Antibody recognition of a charged helical surface: a DUF2489 domain-containing protein from Mucilaginibacter

The surface covered by this antibody is mostly helical and rich in charge, with acidic and basic side chains close together and a few loop residues at the edge. It belongs to a DUF2489 domain-containing protein from Mucilaginibacter, and the sequence used may be one domain of it. The binder is an antibody Fv, a heavy and a light variable domain. All structures and outcomes here are computed, not measured: they come from a model's own scoring of the interface.

Target sequence: MGKLAGKQFNLNYMTLNQHAEFKRNNLIKKLVSNSRAIISNQIALPLGVKKMNMIISWIAHIEPIGNINLTVFKEYMSETGNLPLGSERLHYNPEFLKLQDEQLDRITIRFKAEVIDKCFEIIKNYADPISG
Starting antibody, heavy then light: VH: DVQLQESGPSLVKPSQTLSLTCSVTGDDLNSFGVSWIRKFPGNRLEYMGYVSSSGITYYNPSLKSRISITRDTSKNQYYLDLNSVTTEDTATYYCANRSMKYWGQGTLVTVSA VL: DIVLTQSPATLSVTPGNSVSLSCRASQSVVNDVHWYQQKSHESPRLLIKYATNLQSGIPSRFRGRGRGTRFRLSINSVETEDFGMYFCQQTFTQLFTFGGGTKLEIK

Structure prediction before any mutation:
Amino acid sequence: MGKLAGKQFNLNYMTLNQHAEFKRNNLIKKLVSNSRAIISNQIALPLGVKKMNMIISWIAHIEPIGNINLTVFKEYMSETGNLPLGSERLHYNPEFLKLQDEQLDRITIRFKAEVIDKCFEIIKNYADPISG
Amino acid sequence: DVQLQESGPSLVKPSQTLSLTCSVTGDDLNSFGVSWIRKFPGNRLEYMGYVSSSGITYYNPSLKSRISITRDTSKNQYYLDLNSVTTEDTATYYCANRSMKYWGQGTLVTVSA
Amino acid sequence: DIVLTQSPATLSVTPGNSVSLSCRASQSVVNDVHWYQQKSHESPRLLIKYATNLQSGIPSRFRGRGRGTRFRLSINSVETEDFGMYFCQQTFTQLFTFGGGTKLEIK
Repeated sequence: MGKLAGKQFNLNYMTLNQHAEFKRNNLIKKLVSNSRAIISNQIALPLGVKKMNMIISWIAHIEPIGNINLTVFKEYMSETGNLPLGSERLHYNPEFLKLQDEQLDRITIRFKAEVIDKCFEIIKNYADPISG
Repeated sequence: DVQLQESGPSLVKPSQTLSLTCSVTGDDLNSFGVSWIRKFPGNRLEYMGYVSSSGITYYNPSLKSRISITRDTSKNQYYLDLNSVTTEDTATYYCANRSMKYWGQGTLVTVSA
Repeated sequence: DIVLTQSPATLSVTPGNSVSLSCRASQSVVNDVHWYQQKSHESPRLLIKYATNLQSGIPSRFRGRGRGTRFRLSINSVETEDFGMYFCQQTFTQLFTFGGGTKLEIK
């Protein structure tokens, strides 16, 4: 009775924990990949930061990253959250959209150095499969 | 849900260094960039500068020779040092997050002989 | 430095009436103007970002408008809790500057 119950409990716990760890590790790989894309200009910084925040949120649902300060990505989104970045841009007239893009550019200039530095820090801490 | 709180002496003598601490707490325990703002008697507000979460700083040029803004990420604390103060530095000092949505309660610092 | 001039310095109003507060910049700041309210013994409270964007938790009776060098904060049907100081701020340049404030007081 106890041996079967202990075995079943341990197996269920280990299986759920193993799936959570696997999922989290894959999300960390996405975090590193997105960091590289931002640094290399493969994604525009506003869209890259939006994606960064989504990945960070998904990781946090399992277990937050606690060894790196990631708040710059949230700070950038709070400054740019009212600006169109994706398909919603089709709903604005071009002149108004130009003004919004200029505002976005001014905000991006203020944050770019810290965003890039944080992307490098993420890569440094998590690009190694053993550390990740 | 972020809270900021200023602390430090309420009285400083001329020519000394004014040193204040901003303590950050809240649901997001990650430290973030902090700005310092002061309000003079007569309701004039002055932006003093900031330090980012990664340690990048900006200082108001009028204060650049006297100001230092630093951080201790392990304590979620940010520090303002203002050297060689005069009575003109008497003000209420605030810390705020980088977007200036969250502010501390402010601390009055009087510079007097 | 970009100078922000707020007018009037003091505005007296009977609750229920509407008011408009002015902020003028010494050069164009496009729409990089923000509005704060500060009541006695309180910290500044962010009302409006980027000239027109009402912040979460701020009553819809507050409205911002303007672009370039001229900005206004409107309060429709002023309530007793609205009395206090109002400041504009620009962030167009890295050196943020504030206006001198408008005191909104009961008439």

Residues are numbered sequentially along each chain. In the starting model, heavy R98 formed a salt bridge with target E114 and packed against E75 and F111. Light D32 paired with target R106, and light K49 with target E79. Light Y50 hydrogen-bonded to target E79 and R110 and packed against Q103 and I107. Heavy CDR-H1 lay along target N69, T71, K74 and E75, while CDR-H2 met E114. Each design below was built on the best one so far, called the template.

The first design carried F to G at heavy position 32, in CDR-H1. Predicted affinity rose, and this design became the template. F32 had made only slight contact with target N69, T71 and E75. G32 instead formed a backbone hydrogen bond to T71, though the neighboring G33 lost its own to E75. Probably the large aromatic ring had contributed little here, so removing it cost little.

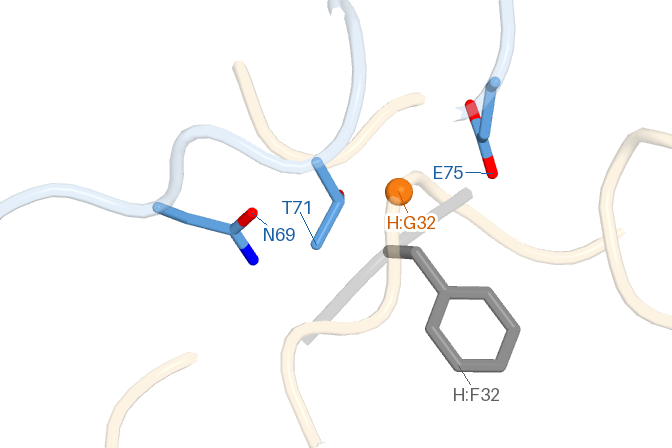
Heavy F to G at position 32, with target N69, T71 and E75; the old side chain is gray, the new one orange and the target blue. Here and below, any dashes link polar atoms that lie close in one sampled model; only those that persist from model to model count as bonds in the text.

The next design combined N to T at heavy position 30, V to Y at light position 30 and N to E at light position 53. It was predicted to be neutral, so the template stayed. Heavy T30 lost N30's packing on target N69 and its backbone hydrogen bond to T71. Light Y30 still packed on R106, and light E53 touched N82 and Q103 only lightly. Light R67 gained a salt bridge with E102 but also sat near the like-charged R106. Gains and losses may have offset each other.

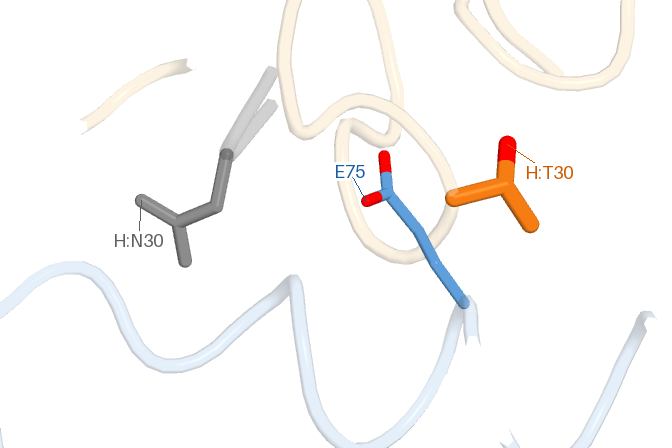
Heavy N to T at position 30, with the old binder laid onto the new pose and target E75 drawn.

Heavy N30 to T was then tested alone. Computed binding was essentially unchanged, and the template was kept. T30 lost the packing on target N69 but kept the backbone hydrogen bond to T71, which suggests that the packing was worth little.

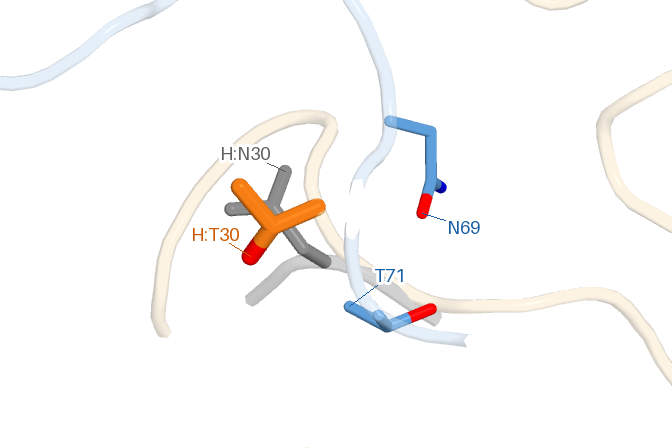
Heavy N to T at position 30, with target N69 and T71.

Another design joined S to N at heavy position 31, I to K at heavy position 56 and F to L at light position 92. It underperformed the template in silico and was set aside. N31 kept a backbone hydrogen bond to target N69 but lost the one to T71. K56 found no steady partner where I56 had packed on A113 and E114, and L92 only grazed R106, on which F92 had packed. Three contacts weakened together, so the blame cannot be divided.

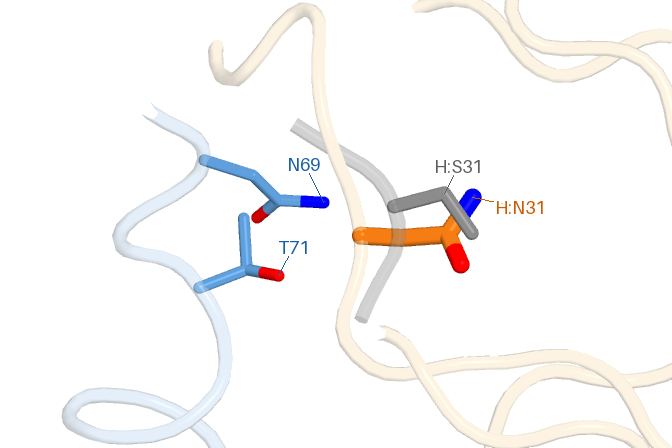
Heavy S to N at position 31, with target N69 and T71.

S to N at heavy position 31 returned, now with N to E at light position 53. The pair was predicted to weaken binding, and the template stood. The model did not place this variant reliably, so its new contacts cannot be read. In the template, S31 made backbone hydrogen bonds to target N69 and T71, while light N53 only brushed N82.

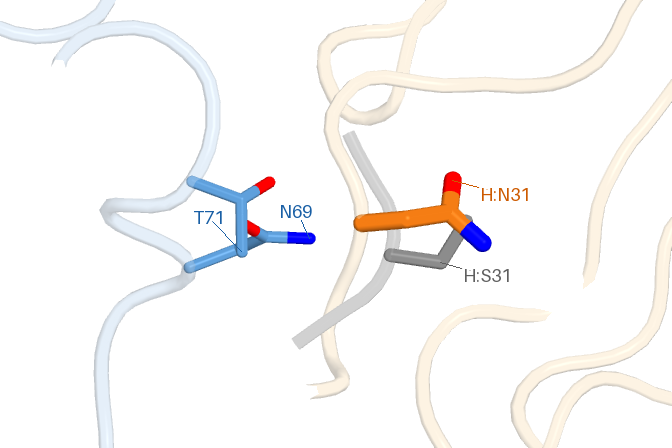
Heavy S to N at position 31, with target N69 and T71.

Next came two CDR-H2 mutations, S to N at heavy position 54 and I to R at heavy position 56. Together they were predicted to strengthen binding, and the design became the template. N54 packed on target E114, which S54 had touched only slightly. R56 kept I56's packing on A113 and added a salt bridge with D117, although G32 lost its backbone bond to T71. A positive charge that reaches an acidic residue is a plausible gain; the earlier K56 had found no such partner.

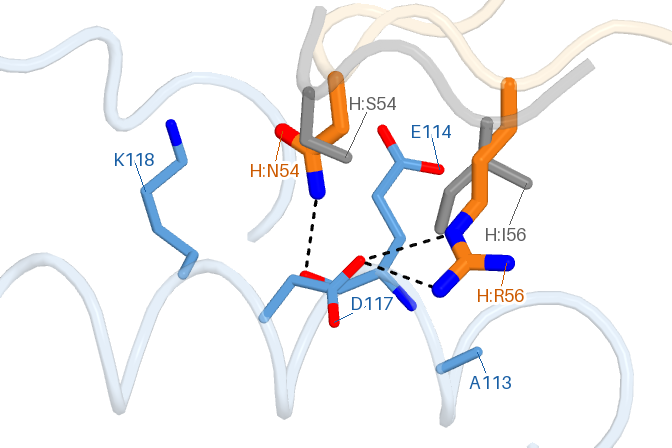
Heavy S to N at position 54 and I to R at position 56, with target A113, E114, D117 and K118.

On this new template, N to T at heavy position 30 was tried again. This time computed binding went down, and the mutation was not kept. N30 had lightly touched target N69 and T71, and T30 lightly touched E75 instead. Such small changes do not really explain the drop.

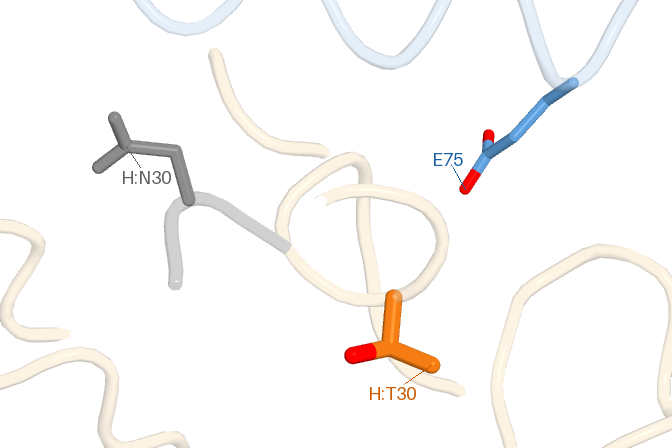
Heavy N to T at position 30, with the old binder laid onto the new pose and target E75 drawn.

The following design changed G to S at heavy position 33, in CDR-H1. It outperformed the template in silico and replaced it. The backbone hydrogen bond to target E75 remained, and the S33 side chain added another. Nearby, S52 gained a hydrogen bond to E114 as S53 lost one, and light T91 gained a backbone bond to R110 while light Y50 lost its packing on E79. A small hydroxyl beside an acidic residue probably helped.

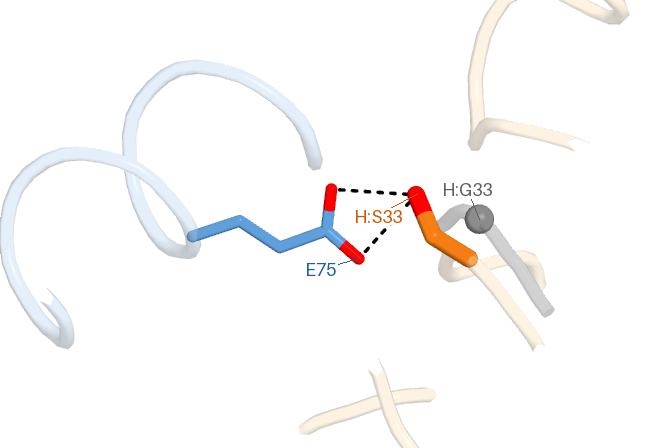
Heavy G to S at position 33, with target E75.

Two larger side chains were then introduced: S to R at heavy position 99, in CDR-H3, and T to W at light position 93, in CDR-L3. The pair was predicted to be strongly deleterious, and the template was retained. S99 had only skimmed target S78 and E79, and T93 had no steady contact. The model gave no reliable placement for the variant. Added bulk may have disturbed the fit, but the two mutations were never separated.

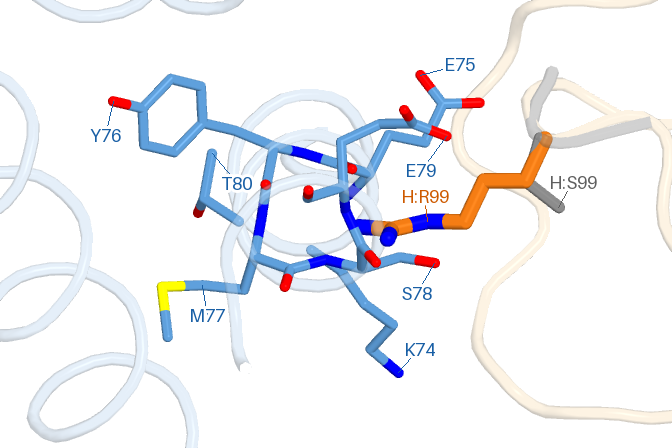
Heavy S to R at position 99, with the variant laid onto the earlier design's pose and target K74 to T80 drawn.

N to T at heavy position 30 was tested once more, on the S33 template. It was predicted to be neutral, and N30 stayed. T30 lost the backbone hydrogen bond to target T71 and found no steady replacement, so that bond seems to have carried little weight here.

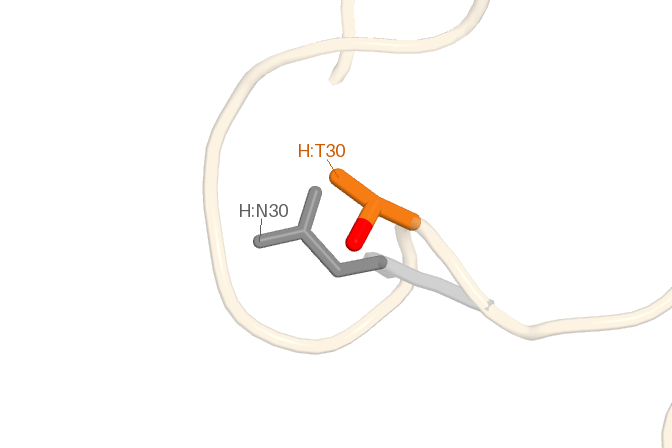
Heavy N to T at position 30, where no target residue lies close enough to be drawn.

A single light-chain mutation followed, V to D at position 30 in CDR-L1. Predicted affinity fell sharply, and the template stayed. D30 still packed on target R106 and even formed a salt bridge with it, but it also sat near E102, another negative charge. That repulsion may have outweighed the new pairing.

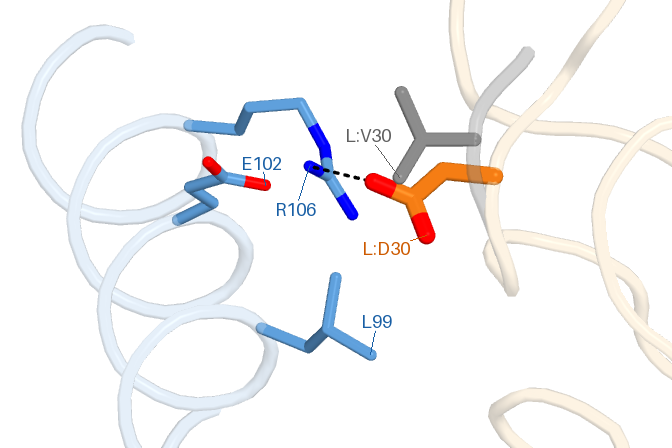
Light V to D at position 30, with target L99, E102 and R106.

In CDR-H2, S was changed to N at heavy position 52. The mutation was predicted to weaken binding and was not carried forward. The S52 side chain had hydrogen-bonded to target E114, whereas N52 only packed against it. S53 gained hydrogen bonds to E114, but N54 lost its packing there. The smaller polar side chain seems to suit this spot better.

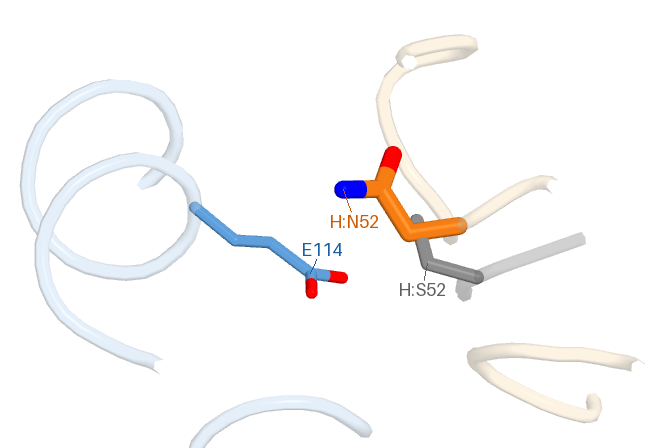
Heavy S to N at position 52, with target E114.

Heavy position 32 was revisited with G to N. Computed binding dropped steeply, and G32 was kept. N32 made only light contact with target N69, T71 and E75. Meanwhile S33 lost both hydrogen bonds to E75 and S52 lost its bond to E114, despite new contacts from S53, R56 and light Y50. Like the original F, a side chain here appears to bring little and may disturb its neighbors.

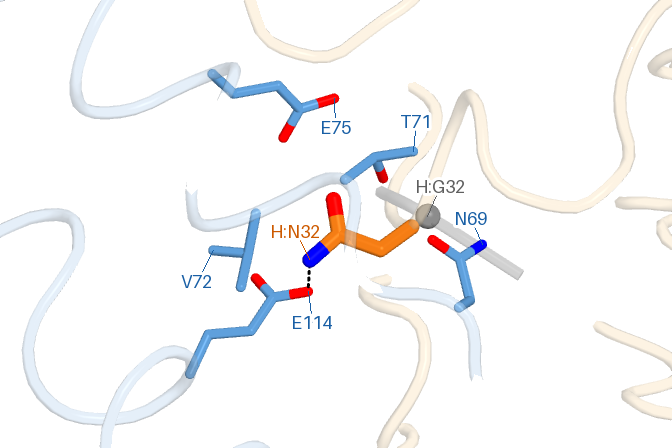
Heavy G to N at position 32, with the old binder laid onto the new pose and target N69, T71, V72, E75 and E114 drawn.

Attention then moved to CDR-L2, with Y to H at light position 50. This was predicted to be strongly deleterious, leaving the template in place. Y50 had hydrogen-bonded to target E79 and packed on Q103 and I107. H50 contacted only Q103, so the smaller ring probably covered less of the surface.

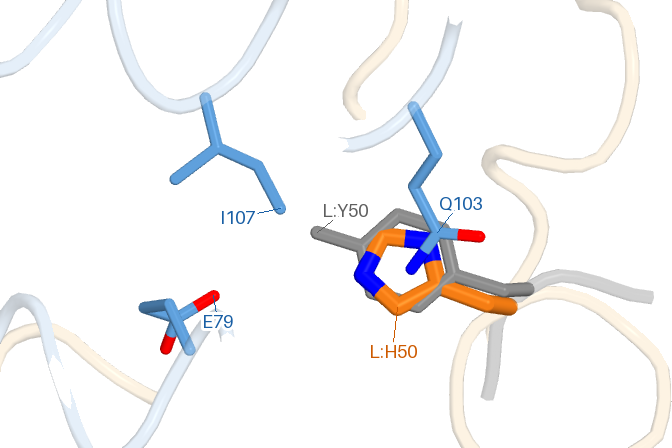
Light Y to H at position 50, with target E79, Q103 and I107.

Y to L was tried at the same light position. It, too, underperformed by a wide margin in silico, and Y50 remained. The model did not place the variant reliably, but leucine has no hydroxyl with which to replace the hydrogen bond to target E79.

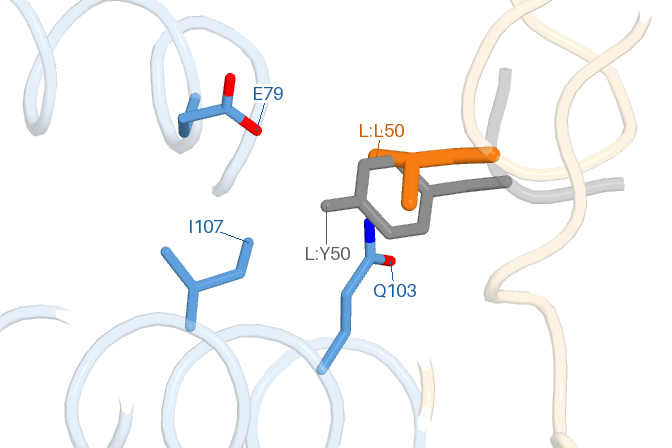
Light Y to L at position 50, with target E79, Q103 and I107.

Another design combined D to A at heavy position 27, R to N at heavy position 56 and V to Y at light position 30. Predicted affinity rose, and it became the template. A27 lightly touched target K74, where D27 had no steady contact. N56 gave up the salt bridge with D117 and only grazed E114. Light Y30 kept the packing on R106, and light R67 now lay near that like charge. The contacts do not clearly explain the gain, and no single mutation can claim it.

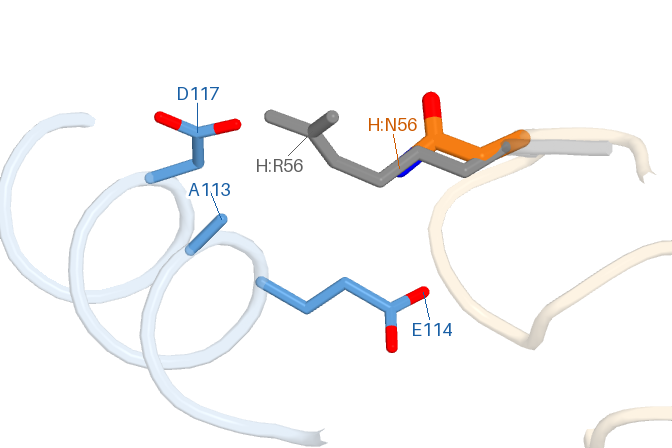
Heavy R to N at position 56, with target A113, E114 and D117.

That design was the best overall, with a predicted affinity far above the starting antibody's and a confidently modelled interface. It differs from the start by D27A, F32G, G33S, S54N and I56N in the heavy chain and V30Y in the light chain.

Final antibody, heavy then light: VH: DVQLQESGPSLVKPSQTLSLTCSVTGADLNSGSVSWIRKFPGNRLEYMGYVSSNGNTYYNPSLKSRISITRDTSKNQYYLDLNSVTTEDTATYYCANRSMKYWGQGTLVTVSA VL: DIVLTQSPATLSVTPGNSVSLSCRASQSVYNDVHWYQQKSHESPRLLIKYATNLQSGIPSRFRGRGRGTRFRLSINSVETEDFGMYFCQQTFTQLFTFGGGTKLEIK

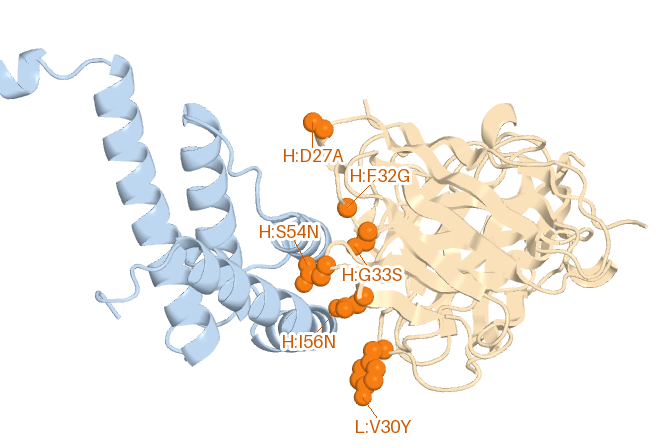
The whole final complex, with the target pale blue, the binder pale orange and the side chains that differ from the start shown as orange spheres.

What does this target want from a binder? The predictions favor charges and polar groups matched to its helices. Heavy R98 faces target E75 and E114, light D32 faces R106 and R110, and light K49 faces E79; none of these three was varied, so their importance is inferred from contacts alone. Light Y50 is better supported: both H and L were predicted to be far worse, which favors an aromatic ring with a hydroxyl. In CDR-H1, the predictions favor G at heavy 32 over F or N, and S at 33 beside E75. Replacing N30 with T never helped, and N at 31 appeared only in weaker combinations. In CDR-H2, S at 52 was preferred to N. N54 arrived in a successful pair, but position 56 is less clear: R and then N each came with gains in company, while K came with a loss. At light 30, near R106 and E102, an acid is best avoided; Y is acceptable, though its own benefit is unproven. Large side chains at heavy 99 and light 93 are a risk, at least together.